# Fitting a minibinder to a Rhodobacterales sulfite reductase

How can a small helical protein cover a surface that is partly greasy, partly polar and partly charged? This site on sulfite reductase from Rhodobacterales presents leucine-bearing loops, backbone groups available for hydrogen bonding, and a helix that mixes phenylalanines with arginines. A binder has to bury nonpolar atoms without leaving polar groups cut off from both water and partners.

Target sequence: MPRRFTPKVVTANDLLLGDVVWQTADNSWTRNISEAEYLDDEDTANARLSQAESQQSVIVGAYLADAKLGDNGPEPTHFREEFRVSGPSTYANAQQAEASNV

Starting minibinder, 91 residues: HNSFPSKEDIRRALRKHEMFVRTAYEEYKEAAKYDKEEALEDFEELEERIENVLKTLRRLAREAGLEKEYEAFEKEIKNILKAMLEYILSQ

This is the structural model for those sequences.
């Protein structure tokens, strides 16, 4: 009895900007998880991950993350993935830069 | 087509990835106040993810002639991760 492939999205970090991105069905990278390709077939998911790994000039650290399908597209399934969706690192960096000017 | 990253692109990328780790640290500090065990599990996964990212950044920095800048960056990342773990364990 095969145990379970659970639905996935391909996620990574932008190589140059360091923030979280997701692979779309047309091989682009989005910052909006709802635009990610929803992958409910294991062979398809592995093929999409291999495609992402060939794009290391634009992304880094690609892997298959659990996802569930919501009304408006894929959604994260637990806290760790939600953290990645909502991280405000650019804002925190801007605050740090201003403090160093004083 | 994308051009290959320039030396200045890689230098900027080091700063951006450091900022990402600093933001993660602040969020994990908040998480640890509510659920230490979950925060520790999340930290271990984050650490492994960051190590994989570091391998690629180290290679790109070496190819771009930025070895000294990479070493300073890696030291800072490791310091942040150490501080994060110490904070979580102290909860």
């Amino acid at each position: 009895m095969p145990r379970r492939f659970t639905p996935k999205v391909v996620t990574a970090n932008d190589l140059l900007l360091g923030d979280v991105v997701w692979q779309t069905a047309d091989n682009s990278w989005t910052r909006n998880i709802s635009e990610a390709e929803y992958l409910d077939d294991e062979d398809t998911a592995n093929a999409r991950l291999s495609q992402a790994e060939s794009q290391q000039s634009v992304i880094v650290g690609a892997y298959l993350a659990d996802a569930k399908l919501g009304d408006n597209g894929p959604e994260p399934t637990h806290f760790r993935e939600e953290f990645r969706v909502s991280g405000p690192s650019t804002y925190a960096n801007a605050q740090q830069a201003e403090a160093s000017n004083v | 087509h994308n051009s290959f990253p320039s030396k200045e692109d890689i230098r900027r990328a080091l700063r951006k990835h450091e900022m990402f780790v600093r933001t993660a640290y602040e969020e994990y500090k908040e998480a640890a106040k509510y659920d230490k065990e979950e925060a520790l599990e999340d930290f271990e996964e984050l650490e492994e993810r960051i190590e994989n990212v570091l391998k690629t950044l180290r290679r790109l920095a070496r190819e771009a002639g930025l070895e000294k800048e990479y070493e300073a960056f890696e030291k800072e990342i490791k310091n942040i991760l150490k501080a994060m773990l110490e904070y979580i364990l102290s909860q």

All structures and binding effects described here are computed predictions, and none comes from an experiment. Each mutant is made from the best design so far, called the template, and is compared with it. Swaps are always in the binder, and target residues are identified as such.

## The leucine loop and the helix flanks

Binder H17, on helix 1, hydrogen-bonds to the backbone of target D14 and L15 and rests against target G18. Farther along, binder A24 grazes target F83. What happens with two valines, H17V/A24V?

Prediction: The mutant ranks far lower, and no reliable binding arrangement emerges. Valine's side chain cannot make histidine's hydrogen bonds, a plausible cost, although the two swaps cannot be judged separately.

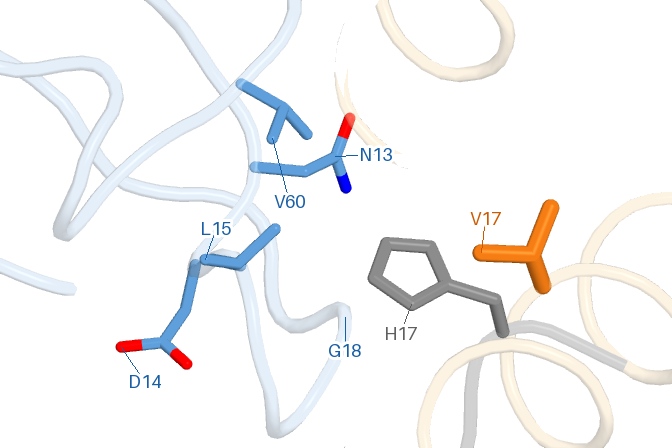
H17V near target D14, L15 and G18, with the old side chain gray, the new one orange and target residues blue. Only one of the repeated predictions is pictured each time, with dashes for its possible hydrogen bonds; only those that persist from model to model count as bonds in the text.

Glutamine can both donate and accept hydrogen bonds. Can H17Q alone take over histidine's role at the backbone of target D14 and L15?

Prediction: The modelled interaction gets much weaker, leaving the binder's placement uncertain. Polarity alone seems insufficient. The rigid ring probably positions its nitrogens in a way that a flexible amide does not reproduce.

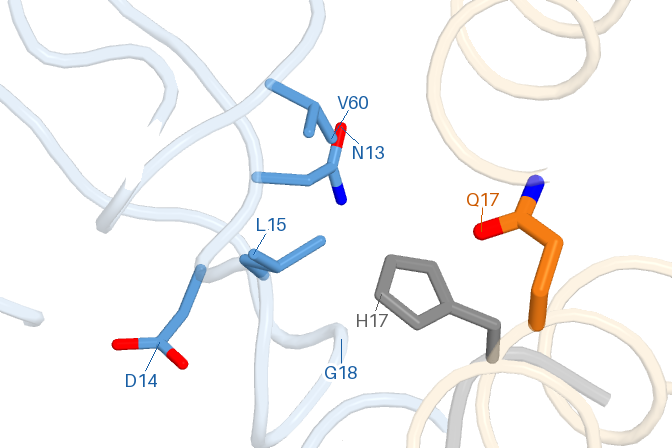
H17Q beside target N13, D14, L15 and G18.

Binder M19, on helix 1, has no lasting contact with the target, and E38, on helix 2, only brushes target F79. How does M19N/E38F fare?

Prediction: It is expected to hurt badly, and no dependable complex is found. The old contacts do not explain this. Asparagine's poor helix propensity or phenylalanine's bulk could be involved.

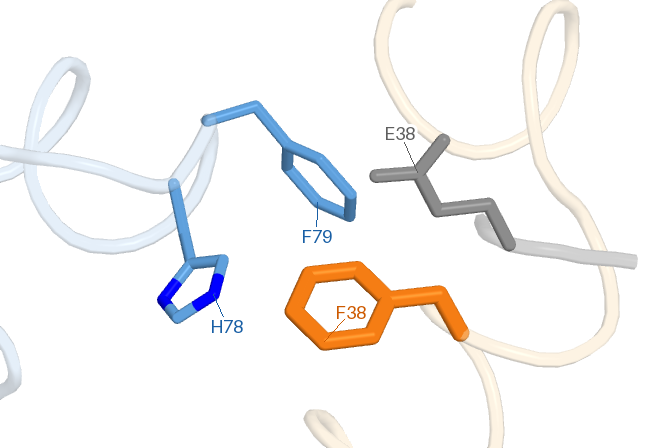
E38F next to target H78 and F79.

Binder K16, on helix 1, lies against target L17. What does K16F do by offering that leucine an aromatic neighbor?

Prediction: Predicted binding is far weaker, with no clear docking position. A nearby leucine does not necessarily make a hydrophobic pocket, and this position may need a polar end that can face water.

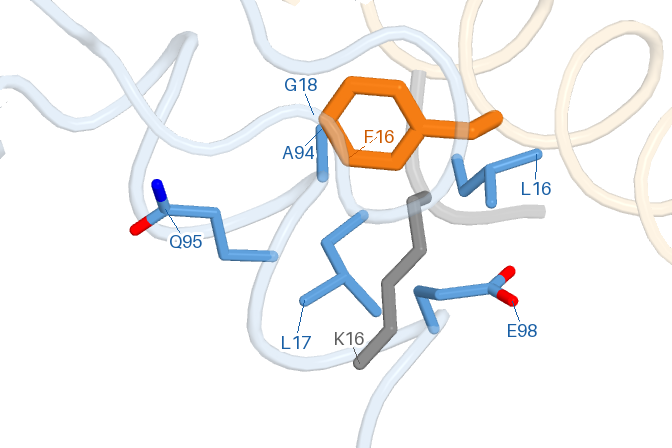
K16F near target L16, L17 and G18.

The small A13 of binder helix 1 sits against target L16, while binder E38 skims target F79. What follows when A13M/E38W enlarges both?

Prediction: The pair is predicted to be very harmful, and the binder cannot be placed with confidence. Crowding is possible at either position. The starting design remains the template.

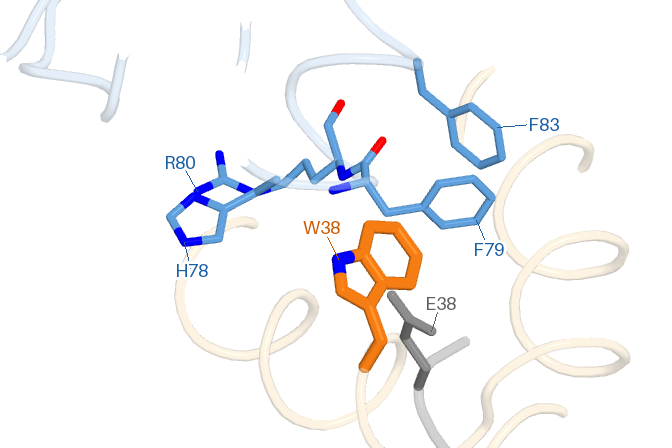
E38W with target H78, F79, R80 and F83.

K16N exchanges the long lysine against target L17 for a short, neutral amide. Which way does the ranking move?

Prediction: The mutant ranks higher and becomes the template. Binder N16 still touches target L17 and adds a hydrogen bond to the backbone of target L16. The binder also shifts, bringing its Y28 onto target F79. The benefit may owe as much to this reseating as to the new bond.

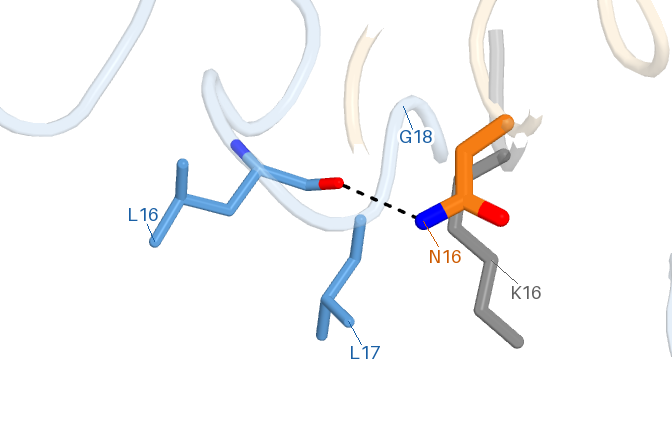
K16N beside target L16, L17 and G18.

## The central face around target R80 and Y63

In this template, E45 on binder helix 2 leans on target R80 and forms a salt bridge with it. What does reversing the charge with E45R do?

Prediction: The modelled interaction gets weaker. R45 finds no stable partner and the binder moves, losing the contacts of A24 with target F83 and Y28 with target F79, plus a hydrogen bond from T56 to target Q56. Repulsion between the arginines is a likely trigger.

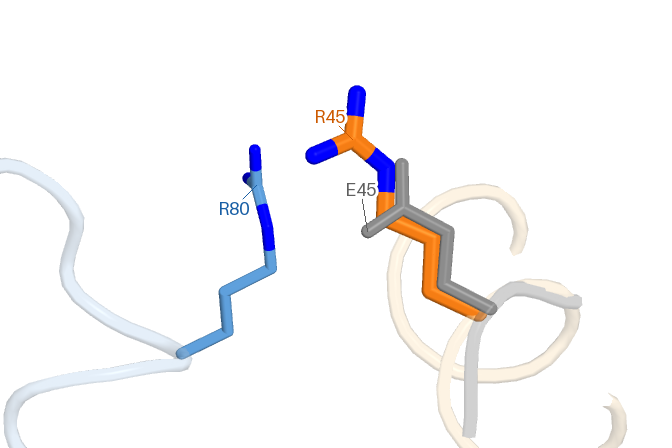
E45R and target R80.

Binder F20, on helix 1, touches target V20, F83 and P88. Binder R49, on helix 2, lies against and hydrogen-bonds to target Y63, and pairs with target E81 close to the positive target R80. How does F20V/R49W compare?

Prediction: It ranks much lower. Binder V20 touches target G18, while W49 meets target N13, G61 and Y63 and bonds to the G61 backbone. Binder N16 gains a bond to the backbone of target L17. However, binder A24 and Y28 lose their aromatic partners, and D42 loses its salt bridge to target R80. These losses probably outweigh the gains, though neither swap can be singled out.

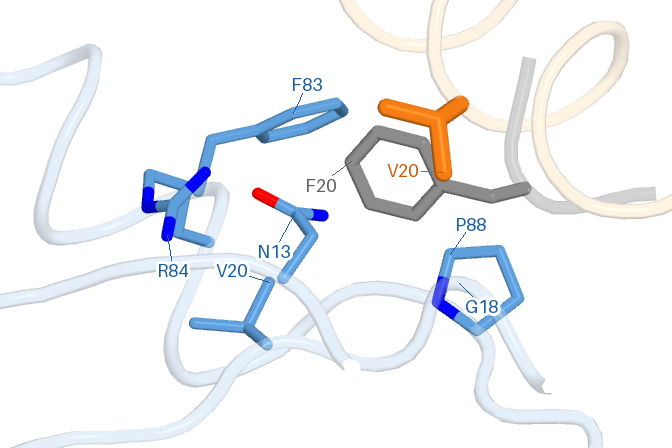
F20V among target G18, V20, F83 and P88.

R49P gives up the arginine's links to target Y63 and E81 and puts proline in a helix. What is the net effect?

Prediction: The swap is predicted to be harmless but brings no gain, so it is not kept. P49 still touches target Y63, and binder E38 and D42 gain contact with target F79. Arginine may contribute little overall because repulsion from target R80 offsets its favorable contacts.

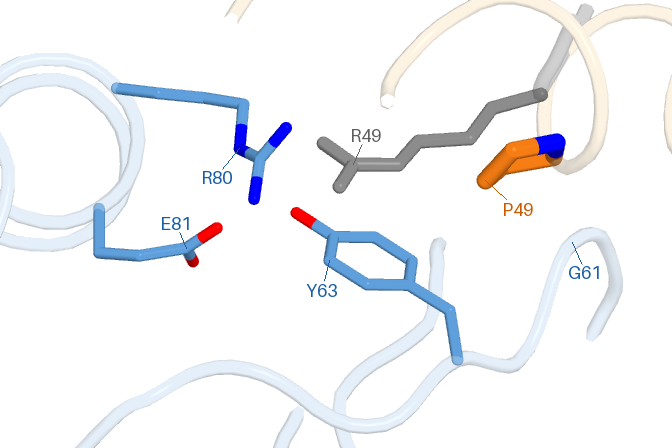
R49P near target G61, Y63, R80 and E81.

Binder T23, on helix 1, makes no consistent contact, and R49 still engages target Y63 and E81. What comes of T23W/R49H?

Prediction: Predicted binding is stronger, and both swaps join K16N in the template. W23 reaches target F83 and G87. H49 lies against target G61 and Y63, hydrogen-bonding to target N13 and the G61 backbone. Added burial, new bonds and less positive charge near target R80 could all contribute, so the credit belongs to the pair.

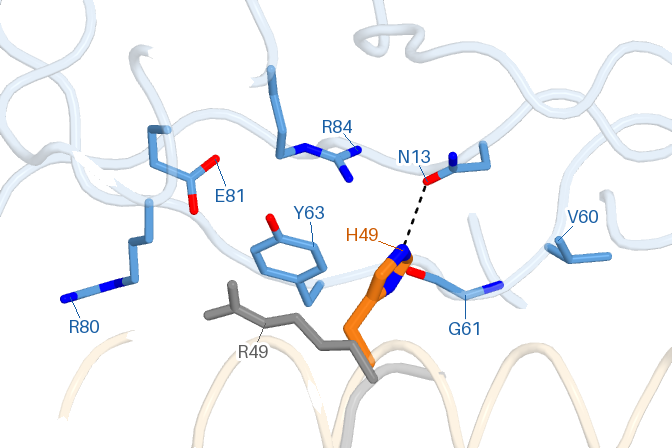
R49H with target N13, G61, Y63 and R80.

## Along the loops at target L16 and V60

Binder N16 bonds to the backbone of target L16, and binder H17 to that of target D14 and L15. How does this loop respond to N16D/H17Y?

Prediction: The mutant ranks far below the template. Binder D16 touches target L17 and binder Y17 touches target N13, but those backbone bonds are gone. Binder A13 slips from target L16 to L15, while D9 and W23 pick up target L16 and S86, respectively. The new packing seems a poor substitute for the hydrogen bonds.

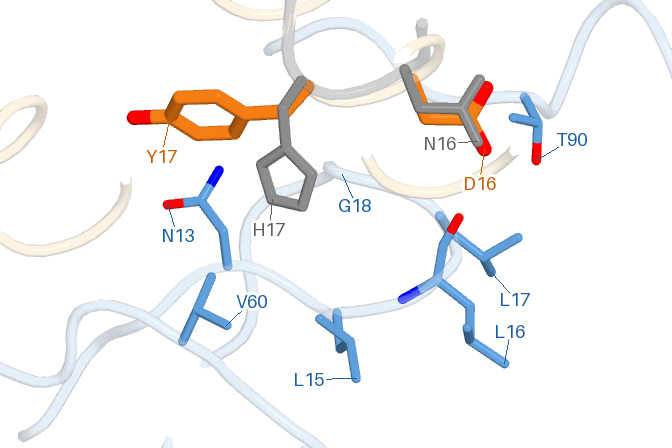
N16D/H17Y beside target N13, L15, L16 and L17.

What if N16R alone replaces the asparagine that bonds to target L16 and touches target L17?

Prediction: The ranking is about the same, and the template keeps asparagine. Binder R16 retains contact with target L17 without the backbone bond. That bond therefore appears dispensable in this template, at least with a long polar replacement.

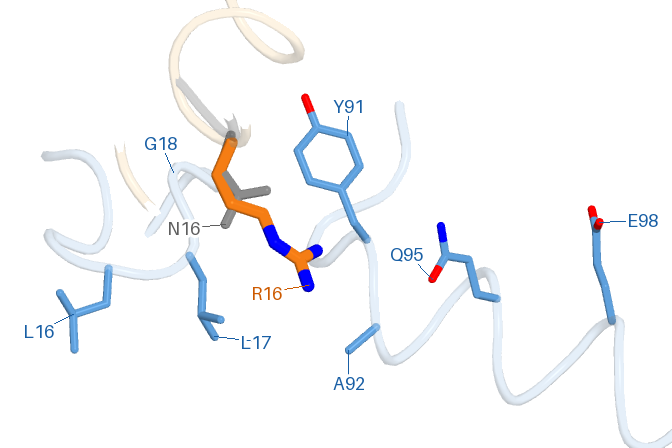
N16R near target L16, L17, Q95 and E98.

Binder F20 now rests on target F83. How does another hydrophobic side chain perform, as in F20L?

Prediction: The swap is expected to hurt. Binder L20 contacts target G18 and P88 instead of F83. The larger, flat ring probably reaches its aromatic partner better than branched leucine can.

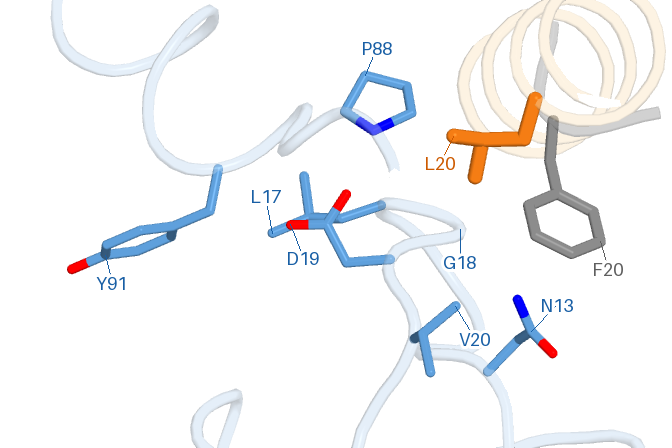
F20L among target G18, V20 and P88.

On binder helix 2, L46 hardly reaches target F83, and V53 sits against target V60. What do the conservative swaps L46M/V53L bring?

Prediction: This mutant ranks lower. M46 makes no persistent contact, and L53 still meets target V60. Such small contact changes leave the decline unexplained.

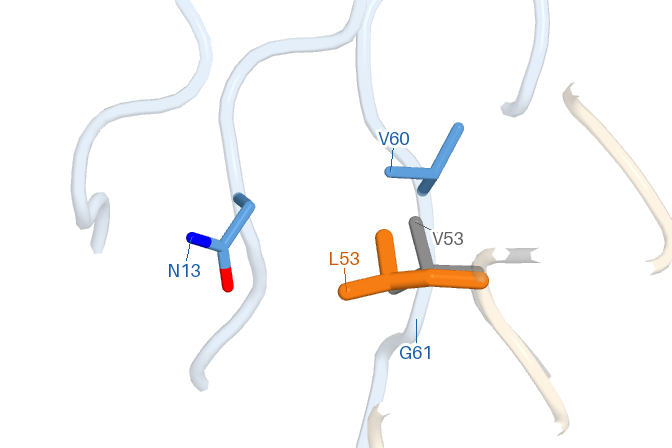
V53L next to target N13, V60 and G61.

Binder A13 presents a methyl group to target L16. What happens when A13D puts a carboxylate there?

Prediction: Predicted binding is much weaker, and the model settles on no trustworthy arrangement. Aspartate would probably have to shed water beside a leucine that offers no polar partner, and it may also be too large.

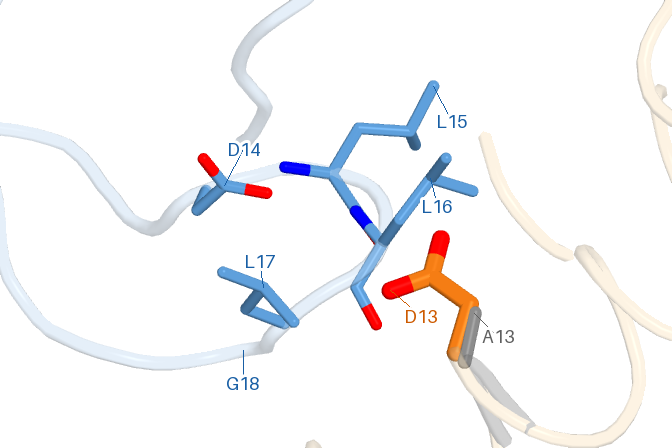
A13D, overlaid on the template's pose, near target L15, L16 and L17.

## The target helix carrying F79, R80 and F83

Binder E27, on helix 1, lies along target F83. Does the charge reversal E27R matter?

Prediction: The modelled interaction is essentially unchanged, so E27 stays. R27 also lies on target F83, and binder W23 gains contact with target S86. The ring likely meets the carbon stem that both side chains provide, making charge secondary.

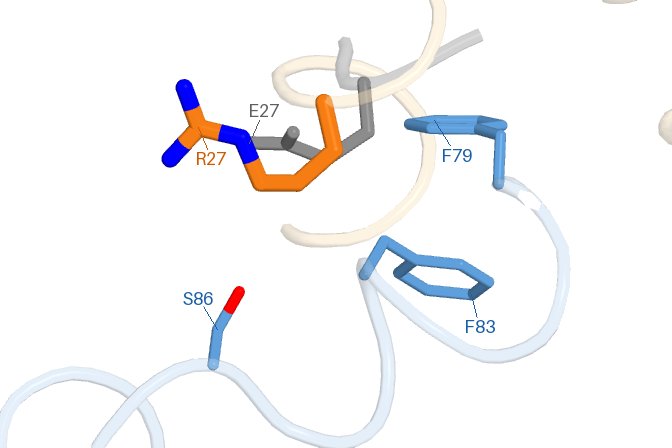
E27R with target F79, F83 and S86.

Next door, binder Y28 touches both target F79 and F83. What is the effect of Y28A, which substitutes a small, helix-favoring residue?

Prediction: It is predicted to be harmful. A28 has no stable contact and binder A24 loses target F83, although D9 gains target L16. The tyrosine ring appears to help seat helix 1 on the two phenylalanines.

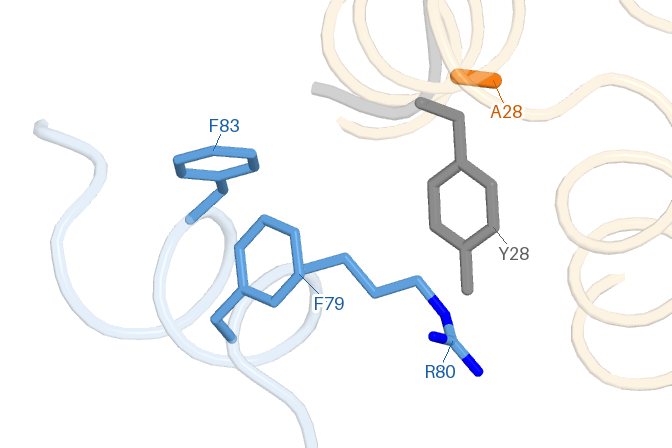
Y28A facing target F79, R80 and F83.

N16R/Y28F replaces the amide bonded to target L16 and removes the hydroxyl from the ring against target F79 and F83. Where does it rank?

Prediction: It ranks about level with the template and is not adopted. Binder R16 touches target L17, and F28 keeps both aromatic partners. Since N16R alone is neutral too, the ring at position 28 seems to matter more than its hydroxyl.

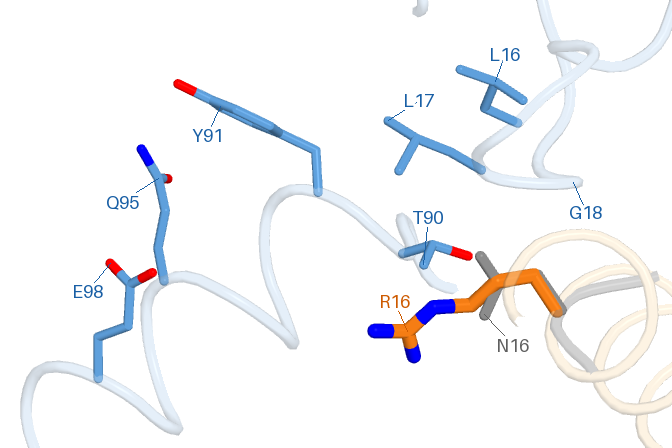
N16R beside target L16, L17, T90 and Y91.

Binder E45 still touches target R80, though without a salt bridge in the current template. What does E45H do?

Prediction: The modelled interaction gets stronger, and the swap is kept. H45 also rests against target R80, so the contacts alone do not explain the gain. A mostly neutral ring may lie comfortably against arginine, without the repulsion expected for E45R.

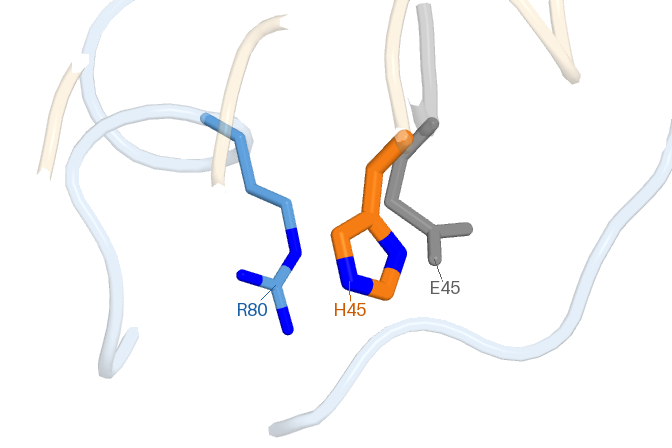
E45H alongside target R80.

## The interface as a whole

The best design carries K16N/T23W/E45H/R49H. It ranks far higher than the start, and its interface is predicted with confidence.

Final sequence: HNSFPSKEDIRRALRNHEMFVRWAYEEYKEAAKYDKEEALEDFEHLEEHIENVLKTLRRLAREAGLEKEYEAFEKEIKNILKAMLEYILSQ

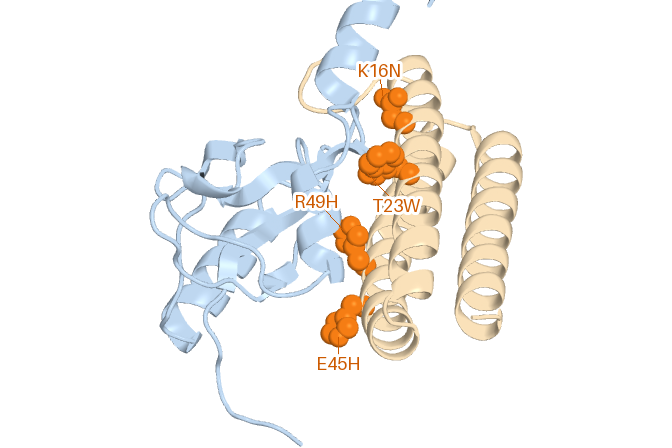
The final complex, with the target pale blue, the binder pale orange and side chains that differ from the start as orange spheres.

At the target's leucine loop, the predictions favor a small, nonpolar residue at binder position 13 and histidine at 17, bonded to the backbone of target D14 and L15. Position 16 suits asparagine, with arginine a comparable alternative.

Around target F79 and F83, they favor aromatic rings on binder helix 1: phenylalanine at 20, and tyrosine or phenylalanine at 28. Position 27 accepts either glutamate or arginine. Tryptophan at 23 is favored together with histidine at 49, which in the final complex hydrogen-bonds to target N13, R84 and the G61 backbone. Target R80 is met by binder H45 and a salt bridge from D42, while binder V53 and T56 cover target V60.

The predictions argue against replacing binder H17, putting aspartate at 13 or phenylalanine at 16, shrinking the rings at 20 and 28, and setting an arginine at 45 opposite target R80.